Researcher: The target is a transducer protein from Bacteroidaceae, possibly a single domain of it.

Target sequence: MAQNMMTMNRDDLLELKKRMENALDNDLLEDESFDINEFEEEVCTMEQDLEDYLPAARSSERKLITNILQLIAKVKDEYEFFDAAAERRALFPNGEDDY

Starting minibinder: SSYEEYLRDLIVALKKLADENARLVEEMPEEVKRRYPRLYELLSEGPEADVREEFREALEEAERAPEAEKDLSELYRQFRRRLRELREEAEAAQ

Folding the sequences together gives this model.
């Protein structure tokens, strides 16, 4: 049986984009059924999947994926998720990890 | 391991926030203080203290805990939210 490899078609990417835009346009924390830990895990998984796919993406897909990754960064900031890359830049603004 | 590096980065971020405002540590949930006493000790030290040993102990503590990623990520969000509130209060008082 062939494994279902992750395949990102344009419709899947547009759906992801809408999900991130919705998170930025609405305060999801007001929803009683909203689980912020589950959402954080989902956002981080989507980010990793997009980053893993990006080297194989066609140029038109690449622009859309980059847009979605920028939206994800905004979602992480809005919902105050830990973002290791962002924190490293804040801790070491000149690129040094130690003194 | 990448998990160890993630936990290390998270603890570094928590320490940076704690150094900005000790109120964050004072307001830590008692359950978190109980589960992570080494982390609590680390975060309670002042910004000028040499905390290399305390940091190592806090990292080892987190690596042993079954739900550390979830617990510390939640604490991080609490610290971030609370620090933002405290800054807004200070600006409003100017």
């Amino acid at each position: 049986m062939a494994q279902n490899m992750m395949t990102m078609n344009r419709d899947d990417l547009l759906e992801l984009k809408k999900r991130m835009e919705n998170a930025l346009d609405n305060d999801l924390l007001e929803d009683e059924s909203f689980d912020i830990n589950e959402f954080e895990e989902e956002v981080c998984t989507m980010e990793q999947d997009l980053e893993d796919y990006l080297p194989a993406a066609r140029s038109s897909e690449r622009k859309l994926i980059t847009n979605i990754l920028q939206l994800i960064a905004k979602v992480k900031d809005e919902y105050e998720f830990f973002d290791a890359a962002a924190e490293r830049r804040a801790l070491f603004p000149n690129g040094e990890d130690d003194y | 391991s990448s998990y160890e590096e993630y936990l290390r980065d998270l603890i570094v971020a928590l320490k940076k926030l704690a150094d900005e405002n000790a109120r964050l540590v004072e307001e830590m949930p008692e359950e978190v203080k109980r589960r992570y006493p080494r982390l609590y000790e680390l975060l309670s030290e002042g910004p000028e203290a040499d905390v290399r040993e305390e940091f190592r102990e806090a990292l080892e503590e987190a690596e042993r805990a079954p739900e550390a990623e979830k617990d510390l990520s939640e604490l991080y969000r609490q610290f971030r939210r609370r620090l933002r509130e405290l800054r807004e209060e200070a600006e409003a008082a100017q």

Modeller: All the structures and binding effects here come from calculation, not measurement.

Researcher: The first mutant is D9I+L10V, in the binder's first helix. Both original residues lie against target Phe82, and Asp9 forms a salt bridge with target Arg88.

Modeller: It is predicted to bind more weakly, with no reliable pose. Losing the charge or shortening the leucine could be responsible. The starting design remains the current lead.

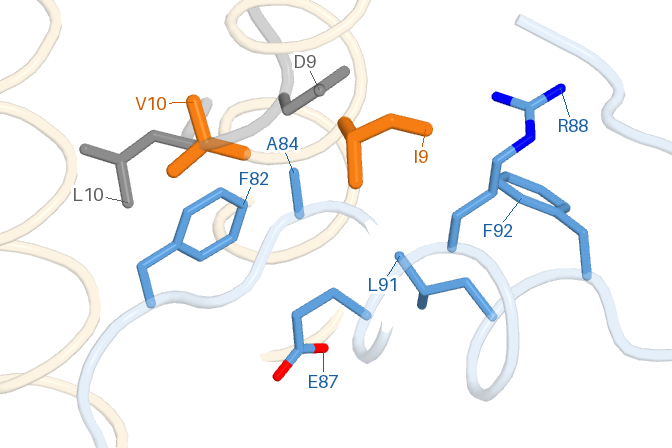
D9I+L10V near target Phe82 and Arg88, with old side chains gray, new ones orange and target residues blue. Here and below, any dashes link polar atoms that lie close in one sampled model; the text follows the consensus of the predictions, so the two can differ.

Researcher: What about K16R? In the same helix, Lys16 rests on target Leu91.

Modeller: Predicted binding is much stronger, making this the current lead. Arg16 keeps Leu91, reaches target Ala90 and forms a salt bridge with target Glu87. Its longer reach and broad guanidinium group probably let it pack and pair charges at once.

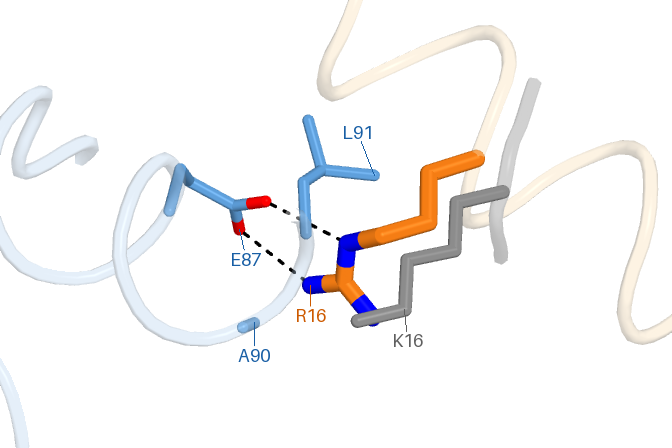
K16R with target Glu87, Ala90 and Leu91.

Researcher: And D9Y+R84Y? Asp9 contacts target Phe82 and Arg88, while Arg84, in the binder's sixth helix, pairs with target Glu80.

Modeller: The calculation strongly disfavors it. Tyr9 spreads over target Phe82, Glu87, Arg88, Leu91 and Phe92, and binder Tyr6 gains target Ala84. But both mutated positions lose their salt bridges, and binder Tyr76 loses its hold on Glu87. Extra packing apparently cannot replace those polar interactions.

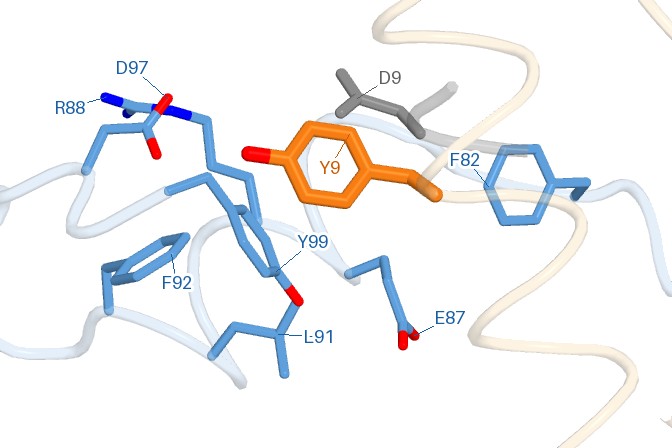
D9Y with target Phe82, Glu87, Arg88, Leu91 and Phe92.

Researcher: Y76F removes a hydroxyl in the sixth helix. Tyr76 sits against target Phe81, Phe82 and Glu87, and hydrogen-bonds to that glutamate.

Modeller: This mutant is predicted to bind far more weakly. The ring keeps its neighbors, but the hydrogen bond goes. Binder Arg80 gains salt bridges to target Glu80 and Glu87 without making up the loss, so the hydroxyl seems important.

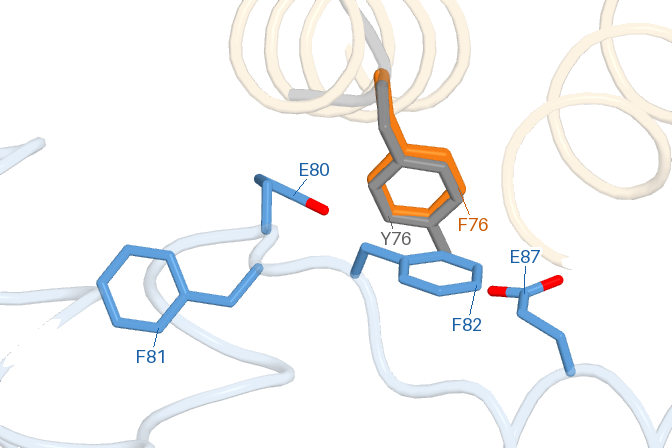
Y76F with target Phe81, Phe82 and Glu87.

Researcher: How does D9S+R80Q fare? Asp9 meets target Phe82 and Arg88; binder Arg80 pairs with target Asp77 and leans on Glu80.

Modeller: Predicted binding is much weaker, and the placement is uncertain. Neutral side chains cannot form either salt bridge, a plausible cause, though the mutations' effects cannot be separated.

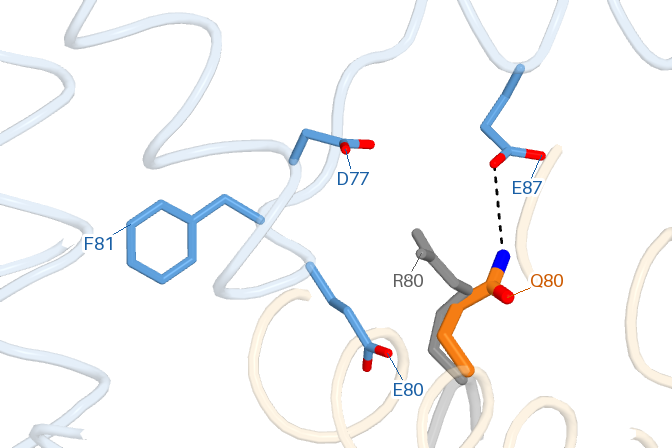
R80Q with target Asp77 and Glu80.

Researcher: Next is E74Y. Glu74, in the sixth helix, hydrogen-bonds to target Asn37.

Modeller: It is heavily disfavored by the calculation. Tyr74 finds no lasting contact. A carboxylate probably suits the asparagine's amide better than a bulky ring does.

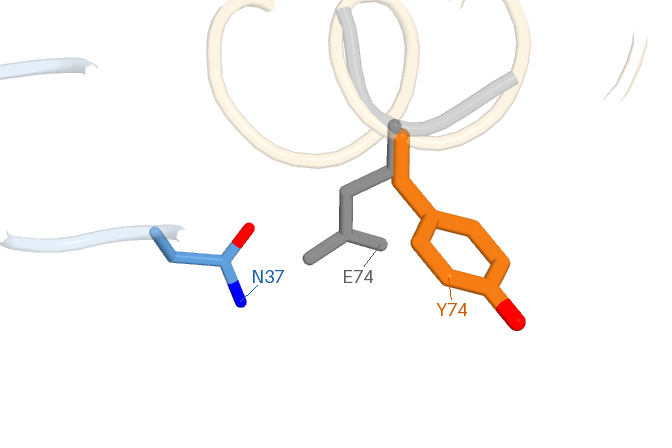
E74Y with target Asn37.

Researcher: What happens with V12F+R77N? Binder Val12 only grazes target Leu91. Binder Arg77 lies along target Ile36, Glu80 and Phe81, hydrogen-bonds to Asn37 and pairs with Glu40.

Modeller: Predicted binding weakens sharply, with no trustworthy pose. Asparagine lacks arginine's reach and charge, but the added bulk of Phe12 could also contribute.

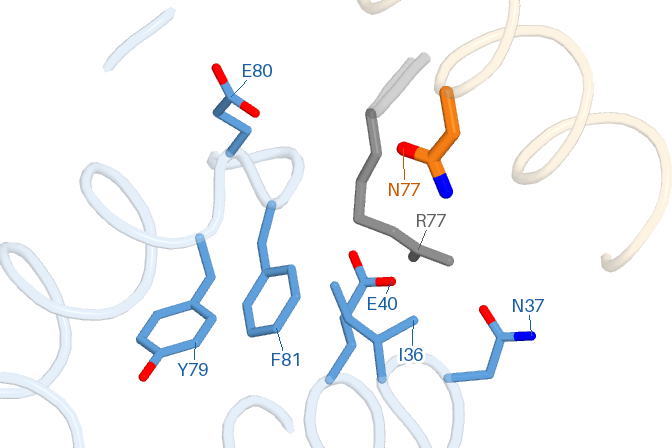
R77N, laid onto the earlier design's pose, with target Ile36, Asn37, Glu40 and Phe81.

Researcher: And R77Y alone, replacing that same arginine beside target Ile36, Asn37, Glu40, Glu80 and Phe81?

Modeller: It too is predicted to bind much more weakly, and its pose is unresolved. Size alone seems insufficient: the site likely needs a flexible chain with a positive, hydrogen-bonding tip.

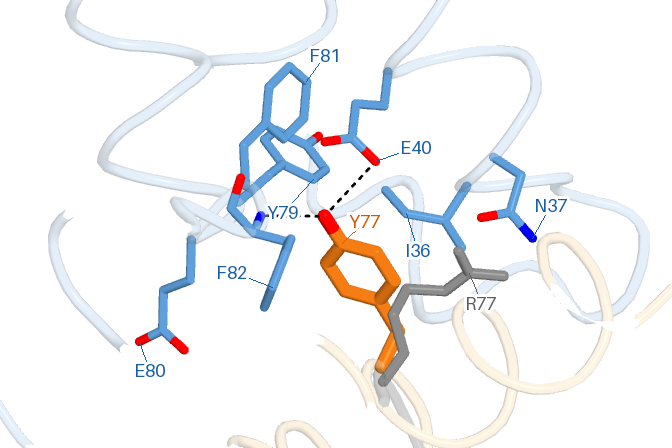
R77Y with target Ile36, Asn37, Glu40 and Phe81.

Researcher: R16E reverses the charge of the arginine that pairs with target Glu87 and touches Ala90 and Leu91.

Modeller: The calculation strongly disfavors it and gives no dependable pose. Glu16 would presumably repel Glu87, consistent with the earlier preference for arginine.

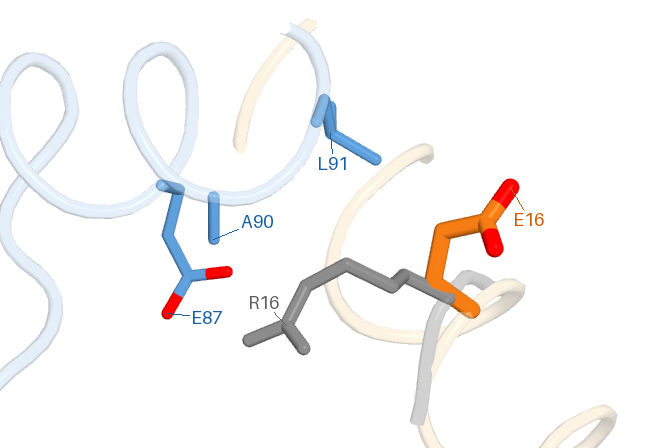
R16E with target Glu87, Ala90 and Leu91.

Researcher: What about R8K? Arg8, in the first helix, has no persistent target contact.

Modeller: Predicted binding is essentially unchanged, so the current lead stays. Lys8 makes no steady contact either, and the charge is preserved.

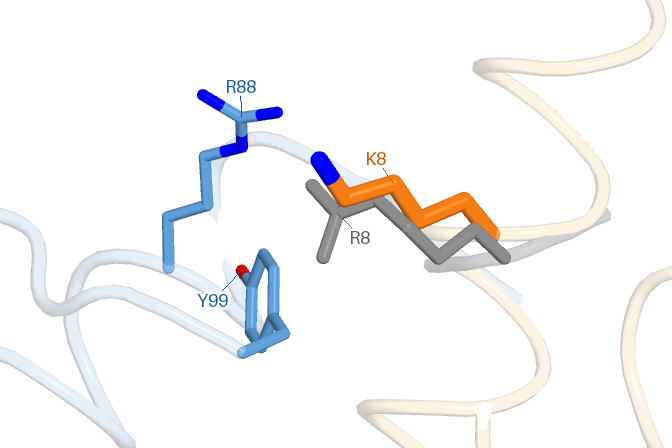
R8K with target Arg88 and Tyr99.

Researcher: L10F puts a ring where binder Leu10 meets target Phe82.

Modeller: This one is predicted to bind more weakly. Phe10 still touches Phe82, so the contacts don't explain the decline. Leucine's shape may simply fit better.

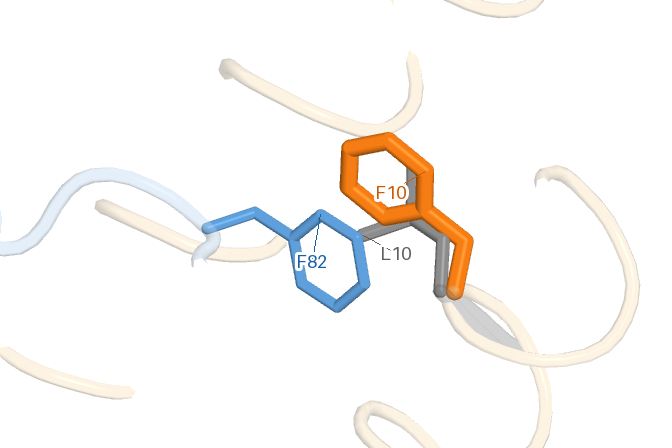
L10F with target Phe82.

Researcher: And D9E, lengthening the acid that touches target Phe82 and pairs with Arg88?

Modeller: The calculation finds little difference, and Asp9 is retained. Glu9 keeps the salt bridge but leaves Phe82, suggesting that this packing is dispensable.

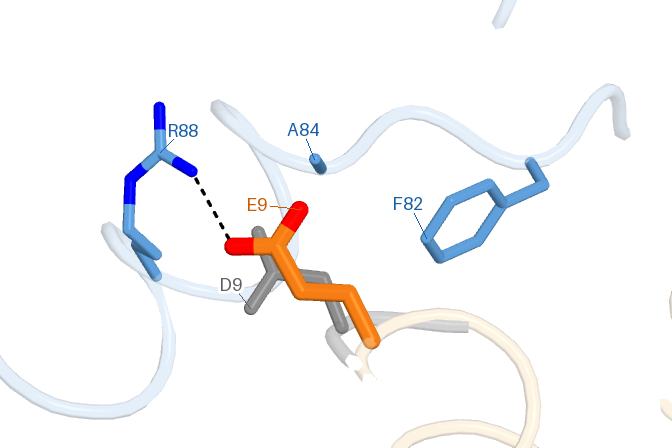
D9E with target Phe82, Ala84 and Arg88.

Researcher: Now F55R+S73H. Phe55, in the binder's fifth helix, has no stable target contact; Ser73, in the sixth, just brushes target Glu40.

Modeller: This mutant is predicted to bind more tightly and becomes the current lead. His73 settles against Glu40, while Arg55 makes no steady contact. The histidine may fill a gap, and the added positive charge may suit this acidic target, but neither mutation can take sole credit.

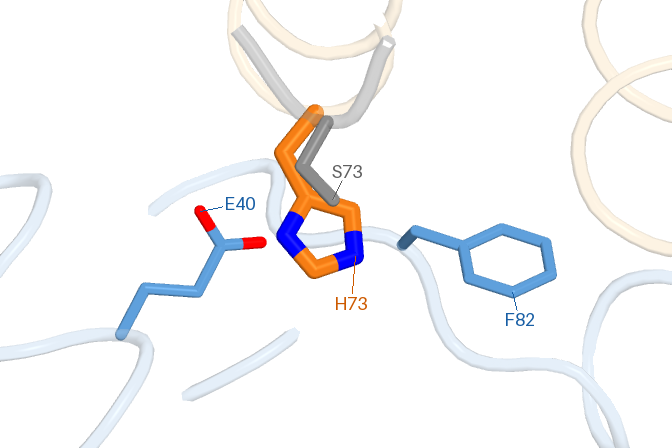
S73H with target Glu40 and Phe82.

Researcher: R84I replaces the binder arginine paired with target Glu80.

Modeller: Predicted binding is far weaker, and no convincing pose emerges. Isoleucine cannot pair with an acid. The tyrosine tried here also lacked that salt bridge, so the charge probably matters.

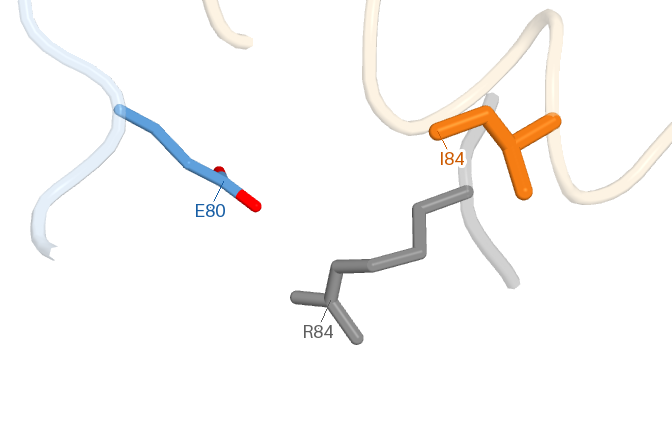
R84I with target Glu80.

Researcher: What does H73M do to the histidine resting on target Glu40?

Modeller: The calculation disfavors it. Met73 still touches Glu40, binder Arg80 gains a hydrogen bond to the backbone of target Asp77, and binder Arg81 pairs with target Glu80. These contacts don't account for the result, though a polar ring may suit Glu40 better than a greasy chain.

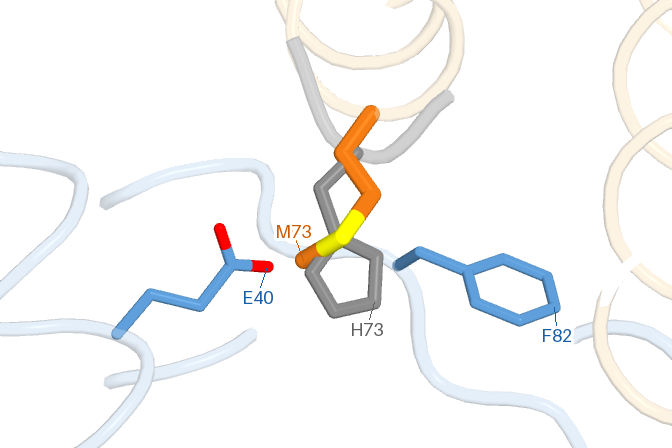
H73M with target Glu40 and Phe82.

Researcher: And R16M+H73M? Arg16 engages target Glu87, Ala90 and Leu91, and His73 meets Glu40.

Modeller: It is predicted to bind much more weakly, with the pose in doubt. The drop exceeds that of H73M alone, which points to the loss of Arg16's salt bridge.

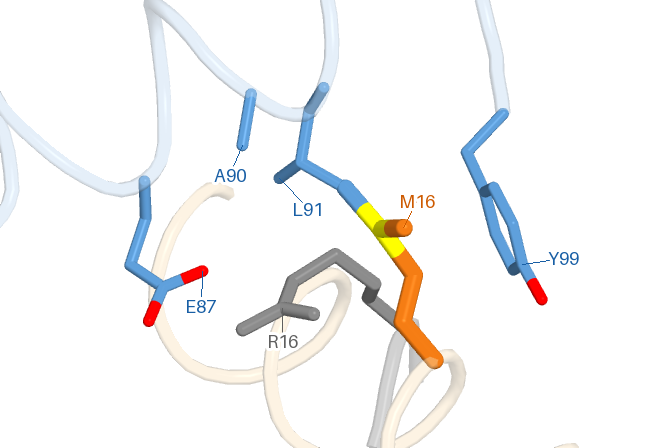
R16M with target Glu87, Ala90 and Leu91.

Researcher: R81M changes a sixth-helix arginine that makes only glancing contact with target Glu80.

Modeller: Predicted binding is weaker. Met81 is just as peripheral, and binder Arg80 gains a salt bridge to Glu80, so the contacts offer no clear explanation. Positive charge near that acid may help even without close contact.

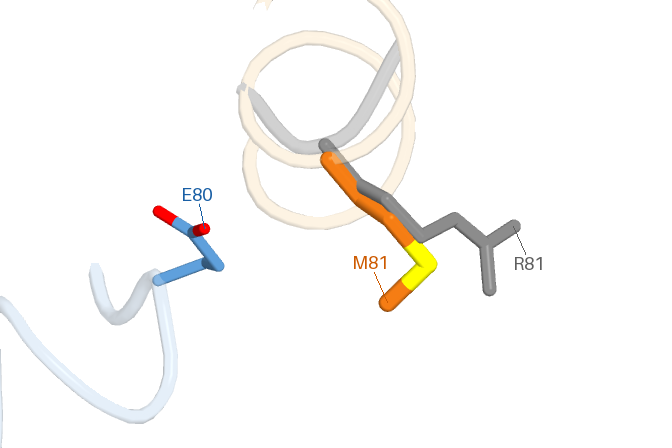
R81M with target Glu80.

Researcher: What about E69K? Glu69, in the sixth helix, makes no regular contact with the target.

Modeller: It is favored by the calculation and becomes the current lead. Lys69 has no steady contact either. Longer-range attraction to the acidic target is a possible reason, but no direct interaction explains the gain.

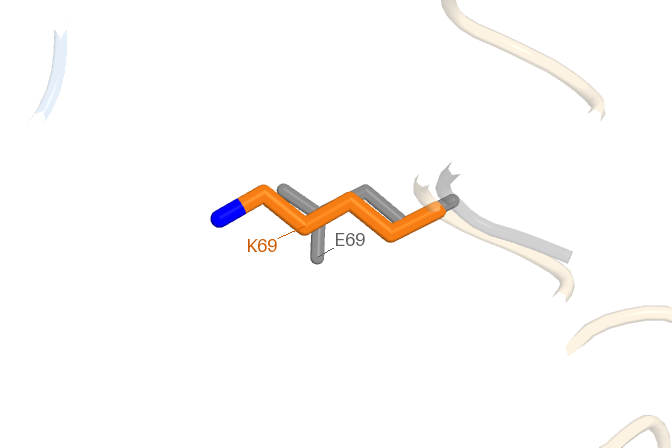
E69K, with no target residue close enough to be drawn.

Researcher: Y76R replaces the tyrosine that lies against target Phe81 and Phe82 and hydrogen-bonds to Glu87.

Modeller: Predicted binding falls steeply, and the pose is unreliable. Arginine could in principle pair with Glu87, but it lacks the aromatic ring. Together with Y76F, this suggests that both ring and hydroxyl are needed.

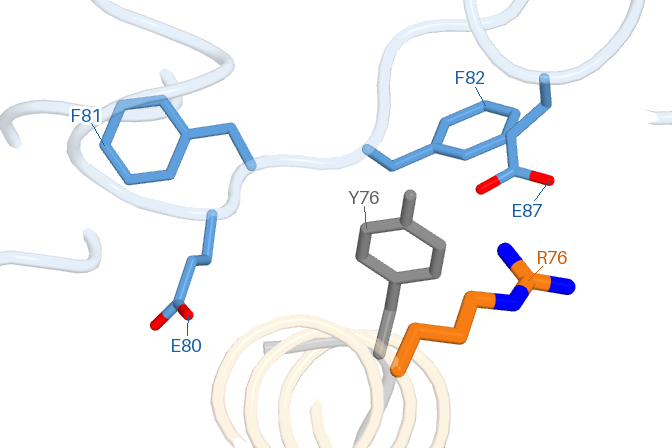
Y76R, laid onto the earlier design's pose, with target Phe81, Phe82 and Glu87.

Researcher: Which design comes out best overall?

Modeller: The one carrying K16R+F55R+E69K+S73H. It is predicted to bind much more tightly than the starting design, and its interface is modelled with confidence.

Final sequence: SSYEEYLRDLIVALKRLADENARLVEEMPEEVKRRYPRLYELLSEGPEADVREERREALEEAERAPEAKKDLHELYRQFRRRLRELREEAEAAQ

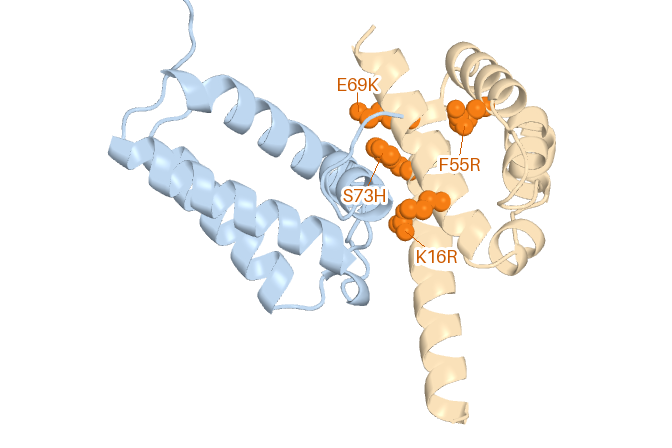
The final complex, with the target pale blue, the binder pale orange and side chains that differ from the start as orange spheres.

Researcher: What does this target want from a binder?

Modeller: The predictions favor nonpolar packing around the target's Phe81 and Phe82 loop, flanked by matched polar partners. Binder Tyr6, Leu10 and Ala13 cover Phe82. Tyr76 sets its ring against both phenylalanines and its hydroxyl on target Glu87.

They also favor arginines facing the target's acids: binder Arg16 to Glu87, Arg77 to Glu40 and Arg84 to Glu80. Arg80 pairs with target Asp77, though it was never changed alone. Binder Glu74 supplies a hydrogen bond to target Asn37, and histidine is preferred to methionine at 73, beside target Glu40. Positive charge at binder positions 69 and 81 appears useful despite little or no contact.

Either acid is tolerated at binder position 9, although its salt bridge is absent from the final model, and either arginine or lysine at 8. The predictions argue against neutralizing or reversing the interface arginines, removing Tyr76's ring or hydroxyl, and introducing aromatic bulk at 10, 74 or 77.